Interviewer: How does a helical binder grip a surface where acidic side chains and arginines sit beside aromatic, nonpolar ones? The target is a bacterial AP2 domain protein, and the binder is a 94-residue minibinder.

Target sequence: MGNEGGIKMTKKALERKLNELSIDKRAYDLNGGLPNETYCIEESNGKWYTYYSERGKRTSFNSFETEEEACQYFLDWLKYIFHI

Starting binder: GRLAELLRRLRERAEERPGALLTAEEFEEFRRFYVAAVERYVRARRTDPERADRIKAALGQAVWEIRRLIRDHPDYDRYMEAVRELRALVARAA

Predicted complex (target, then binder):
């Protein structure tokens, strides 16, 4: 049971997979910003970031060069957080 | 289960009364139901792994939901300390 990669992990593919896993849509925001108590992915100036947004701060911050890397990391991260 | 039902009721109340704060009694109810769910997880791990997985996922969801319910609470830091202790019960059981 692996992370079999046959599909480029875009934001659209990520959103579909998060829905398939029944992760609460209120728990994440694929457009970034500072929504309260939310797992976020954000693109800025060609770089990609993941973080948890809480009380006006970004925590667990990571950066990536590509959409595919960020989206795959985000999916794996949320599966870990929600025990899936 | 009881934990999910409690969280649903608390979420609905927060939507009806956006300024209302979670009470200490409500948080203690959450703690009791959470601990009971951890106990059910521990009992299920060896005999019913699919059920244990479902309980574990429900515990993960519950922590995230309670964090949202207390996000603007004046005692947020104190409640979050208790939540972290509860999360540790799952990690120690795993």
């Amino acid at each position: 049971m692996g992370n079999e990669g046959g599909i480029k992990m875009t934001k659209k593919a990520l959103e579909r997979k998060l829905n398939e896993l029944s992760i609460d849509k209120r728990a994440y925001d694929l457009n970034g910003g500072l929504p309260n108590e939310t797992y976020c992915i954000e693109e800025s100036n060609g770089k990609w970031y993941t973080y948890y947004s809480e009380r006006g701060k970004r925590t667990s911050f990571n950066s990536f060069e590509t959409e595919e890397e960020a989206c795959q990391y985000f999916l794996d991260w949320l599966k870990y957080i929600f025990h899936i | 289960g009881r934990l999910a039902e409690l969280l649903r009721r608390l979420r609905e109340r927060a939507e009806e009364r956006p300024g209302a704060l979670l009470t200490a009694e409500e948080f203690e109810e959450f703690r009791r139901f959470y601990v009971a769910a951890v106990e059910r997880y521990v009992r299920a791990r060896r005999t019913d792994p699919e059920r244990a997985d479902r309980i574990k996922a429900a515990l993960g969801q519950a922590v995230w939901e309670i964090r949202r319910l207390i996000r603007d609470h004046p005692d947020y830091d104190r409640y979050m300390e208790a939540v972290r202790e509860l999360r540790a019960l799952v990690a120690r059981a795993a």

Designer: Every structure and every verdict on binding here is computed, not measured. The binder leads with helix 3. Its W64 rests against target D24, R26, A27 and F82 and hydrogen-bonds to the backbone of target E37. Binder R67 forms salt bridges with target E37 and E54 and lies against Y52. Each round mutates the template, meaning the best binder so far.

Interviewer: In helix 4, binder Y76 leans on target R55. What does Y76K do?

Designer: Predicted binding is weaker, and no reliable pose emerges. The likely reason is that a ring able to lie against arginine gives way to a charge that repels it.

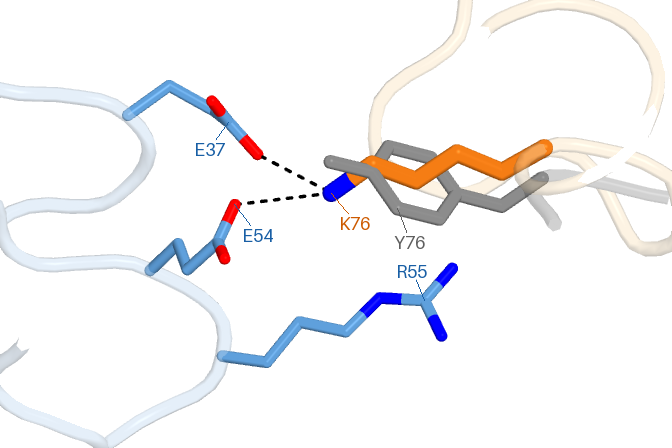
Y76K near target E37, E54 and R55, with the old side chain gray, the new one orange and target residues blue. These views use one predicted model apiece and draw its polar contacts as dashes; the text counts only contacts that most of the models share.

Interviewer: And K56Q with G60L, in helix 3? K56 contacts target H83, while G60 grazes I81, F82 and H83.

Designer: The pair ranks lower, with its placement uncertain. Leucine may crowd a spot where the helix passes close to the target, but neither mutation is tested alone.

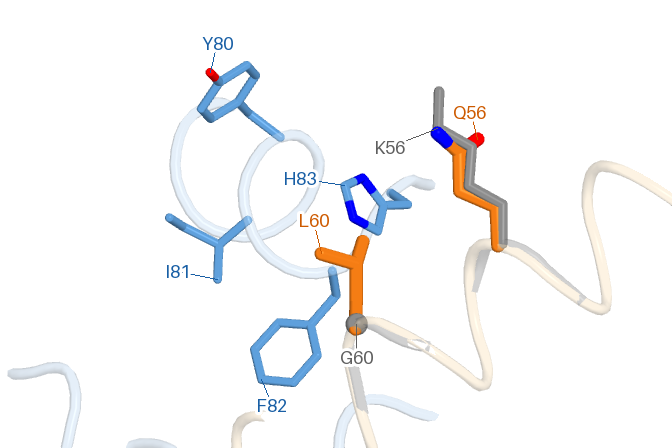
G60L and K56Q laid onto the earlier pose, beside target Y80, I81, F82 and H83.

Interviewer: What about G60D with R68E? R68, also in helix 3, sits near the like charge of target R26 and hydrogen-bonds to the backbone of N36.

Designer: The modelled interface deteriorates, leaving no dependable pose. Glutamate could in principle suit R26, so the cost may come from pushing aspartate against nonpolar residues, or from losing that backbone bond.

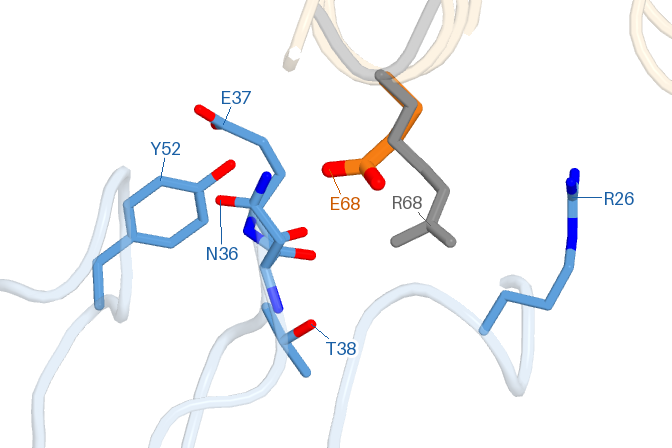
R68E laid onto the earlier pose, near target R26, N36 and E37.

Interviewer: Binder R11, in helix 1, is also near target R26. Suppose R11W comes with Y76E, at the R55 contact?

Designer: The modelled interaction gets weaker, and the complex is unresolved. Even a charge complementary to R55 fails to help in this pairing. That fits a preference for a ring at 76, though the tryptophan could be responsible.

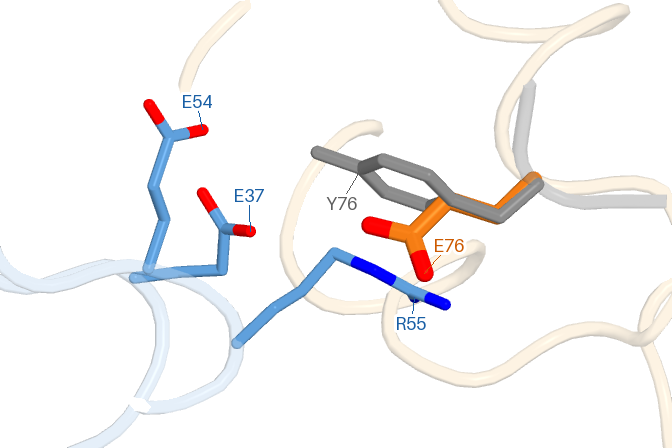
Y76E laid onto the earlier pose, near target E37, E54 and R55.

Interviewer: A62, in helix 3, has no consistent target contact. How does A62I fare?

Designer: It ranks lower and cannot be placed reliably. The contacts don't explain this, though a beta-branched residue suits a helix less well than alanine.

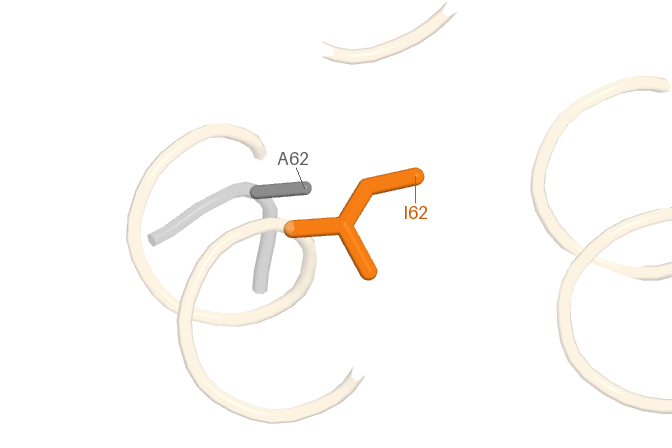
A62I, with no target residue close enough to draw.

Interviewer: And A57G, where the helix 3 alanine just brushes target F82 and H83?

Designer: Predicted binding weakens, without a clear pose, perhaps because glycine loosens the helix. The starting design is still the template.

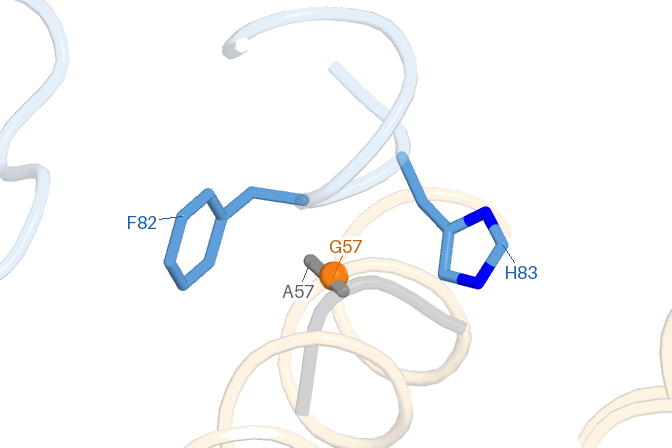
A57G beside target F82 and H83.

Interviewer: What of Y76H with R87F, both in helix 4? Y76 meets target R55, and R87 has no steady partner.

Designer: The modelled interface improves, and both mutations enter the template. H76 still lies against R55 and now hydrogen-bonds to it, while F87 settles onto target Y80, I81 and H83. A polar ring plausibly suits the arginine, and a nonpolar ring covers the hydrophobic patch. This round cannot divide the credit.

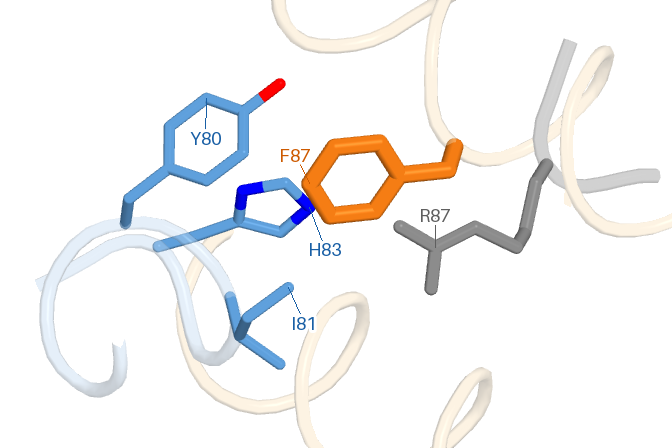
R87F beside target Y80, I81 and H83.

Interviewer: Take A57V with Q61F. A57 skims target F82 and H83, and Q61, a turn along helix 3, hydrogen-bonds to target D24.

Designer: That ranks far lower, with no trustworthy pose. Phenylalanine cannot supply the hydrogen bond to the aspartate, and valine may strain the helix. Either could matter.

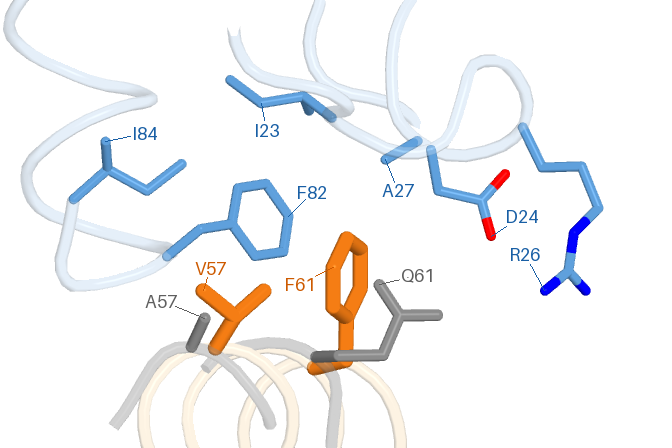
Q61F and A57V, with target residues including D24, R26, A27 and F82.

Interviewer: In this template, D77 of helix 4 makes a salt bridge with target R55. What happens with D77P?

Designer: Predicted binding is much weaker, and the pose becomes uncertain. Proline removes the charge pairing and lacks the backbone NH that helices use, so it may also disturb neighboring H76.

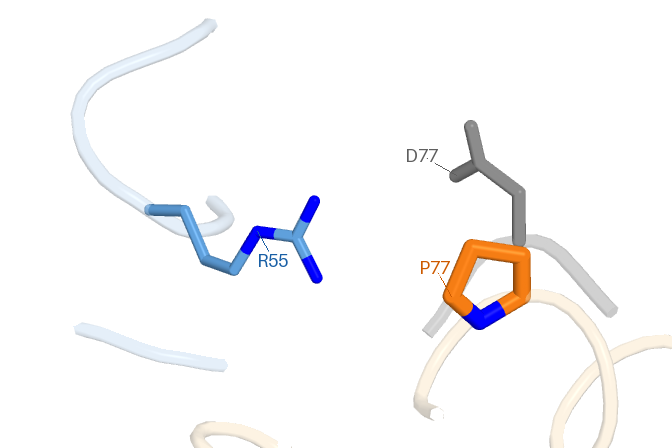
D77P beside target R55.

Interviewer: And F87L, where the ring covers target Y80, I81 and H83?

Designer: The modelled interface deteriorates sharply, with no settled arrangement. Being nonpolar is apparently insufficient here, and the patch probably favors a broad, flat ring.

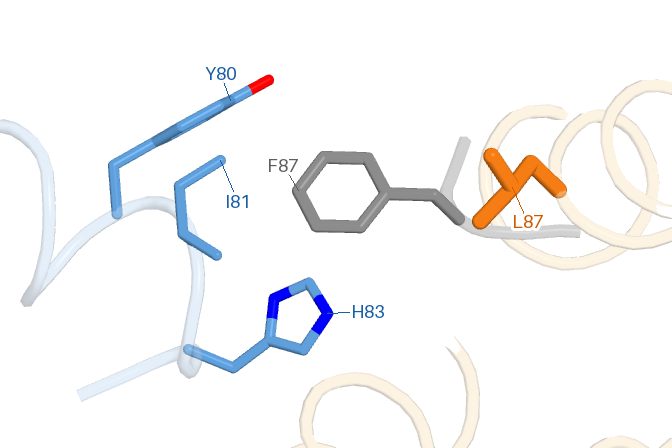
F87L beside target Y80, I81 and H83.

Interviewer: K56 lies against target H83. How about K56L alone?

Designer: It ranks higher and becomes the template. L56 touches the same histidine, so the contacts alone don't explain the gain. Leucine may offer similar packing without a charge that needs water around it.

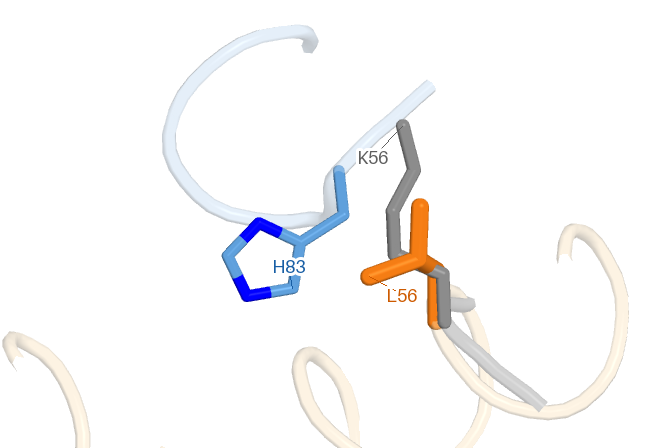
K56L beside target H83.

Interviewer: V90 also meets target H83, from helix 4. What does V90K give?

Designer: A much weaker modelled interaction, and no convincing pose. As at 56, the surroundings of H83 seem to prefer a nonpolar side chain to lysine.

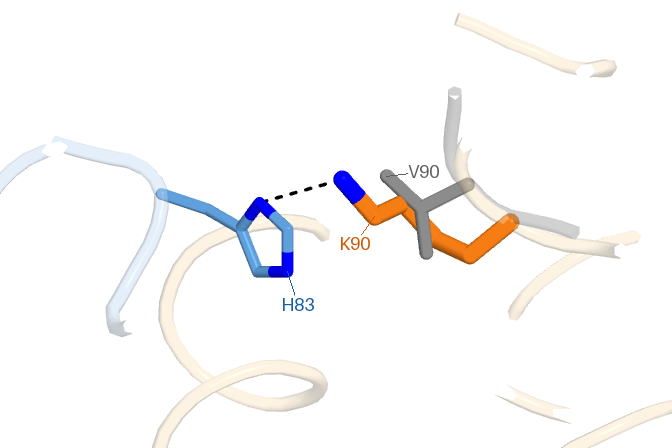
V90K beside target H83.

Interviewer: Its neighbor A91 makes no lasting target contact. What about A91E?

Designer: Predicted binding is stronger, so the template takes E91. The glutamate reaches target Y80, resting against it and forming a hydrogen bond. Its length and carboxylate likely suit the tyrosine hydroxyl at the edge of the patch.

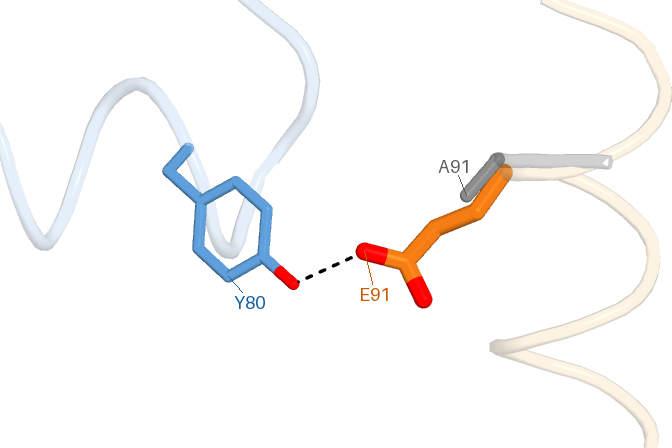
A91E beside target Y80.

Interviewer: And G1S at the amino terminus, with V83L in helix 4? Neither original residue steadily touches the target.

Designer: The pair ranks higher and is carried forward. Neither new residue engages the target either, so the contacts offer no explanation. Leucine might stabilize the helix, but that is a guess.

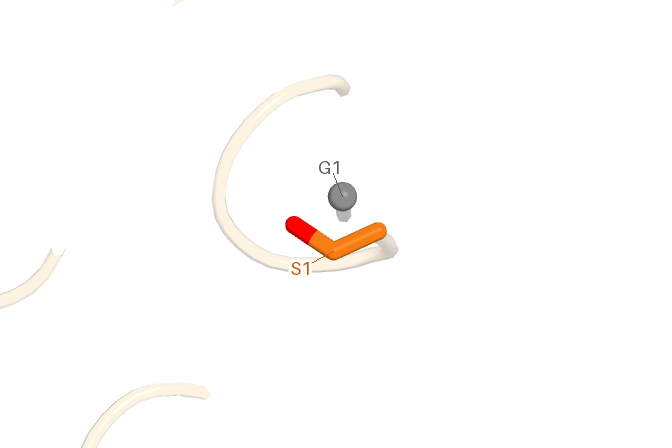
G1S, with no target residue close enough to draw.

Interviewer: R71 in helix 3 lies along target N36 and E37, and H76 bonds to R55. What comes of R71L with H76Q?

Designer: The modelled interaction gets far weaker, and the binder has no assured position. Leucine probably matches that polar surface poorly, and glutamine gives up the ring at 76. The effects can't be separated.

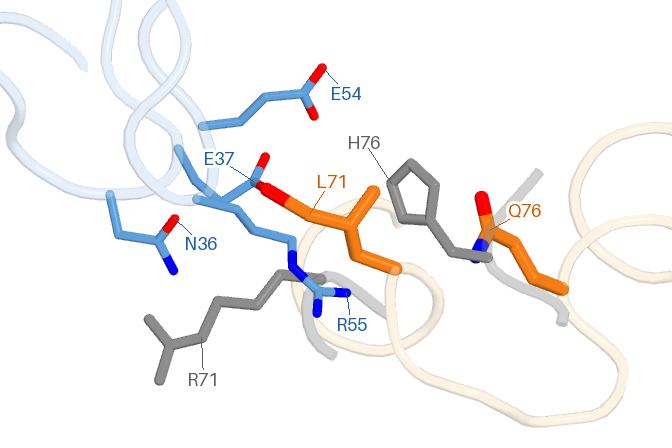
R71L and H76Q near target N36, E37, E54 and R55.

Interviewer: What does F87K do at the contact with target Y80, I81 and H83?

Designer: It ranks far lower. K87 finds no steady partner. Binder R68 gains a hydrogen bond to the backbone of target N36, but V90 leaves H83, and the hydrogen bonds from Q61 to D24 and from E91 to Y80 disappear. The ring seems to hold other contacts in place.

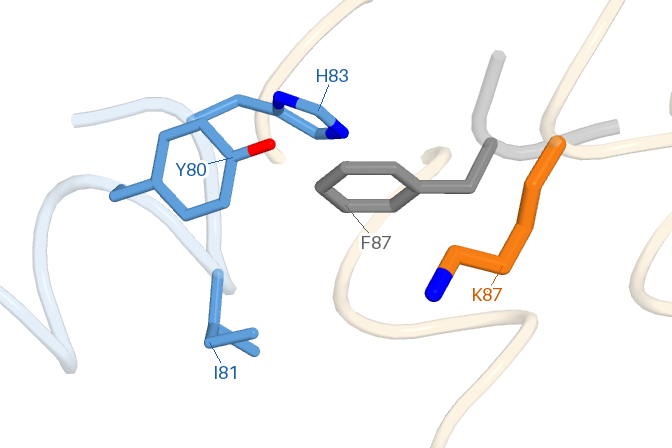
F87K beside target Y80, I81 and H83.

Interviewer: And G60T with F87V? G60 lightly touches target I81, F82 and H83, overlapping the patch under F87.

Designer: Predicted binding is far weaker, with no credible pose. Valine is probably too small to replace the ring, and threonine may crowd position 60.

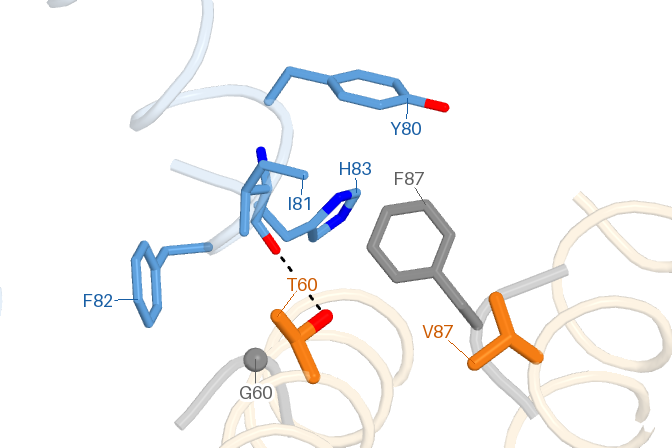
G60T and F87V beside target Y80, I81, F82 and H83.

Interviewer: How about V35R with R68Y? V35, in helix 2, has no regular target contact, while R68 rests on target E37, close to R26.

Designer: The modelled interface deteriorates, so the template stays. R35 remains unengaged. Binder Y68 and R11 both lie against target R26, binder E65 forms a salt bridge with it, and W64 reaches target Y52. However, F87 loses Y80, I81 and H83. The binder seems to shift toward R26, giving up more than it gains.

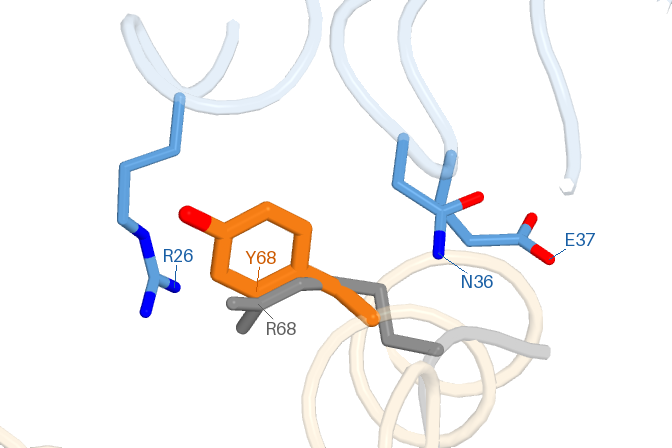
R68Y near target R26, N36 and E37.

Interviewer: Which design comes out best overall?

Designer: The one carrying G1S, K56L, Y76H, V83L, R87F and A91E. It ranks far higher than the start, and its interface is predicted with confidence.

Final binder: SRLAELLRRLRERAEERPGALLTAEEFEEFRRFYVAAVERYVRARRTDPERADRILAALGQAVWEIRRLIRDHPDHDRYMEALRELFALVERAA

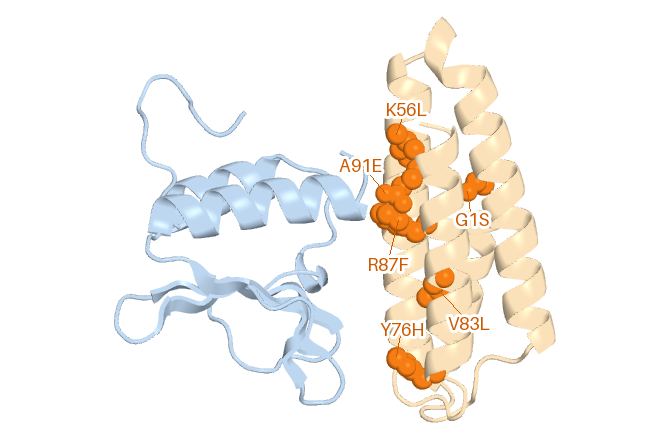
The whole final complex, with the target pale blue, the binder pale orange and side chains that differ from the start as orange spheres.

Interviewer: So what does this target want from a binder?

Designer: The predictions favor an aromatic ring at binder position 87 on target Y80, I81 and H83, nonpolar L56 and V90 around H83, and glutamate at 91 to bond with Y80. At target R55, they favor a ring at 76, with acidic D77 kept beside it. Helix 3 supplies Q61 for target D24, R71 for N36 and E37, and the central W64 and R67, whose importance is inferred from contacts alone because neither is mutated.

They disfavor lysine at 76, 87 or 90, smaller aliphatic residues at 87, and poorer helix formers at 57, 62 and 77. Glycine looks safest at 60, although its replacements all come with other mutations. New contacts around target R26 do not appear worth pulling F87 off its patch.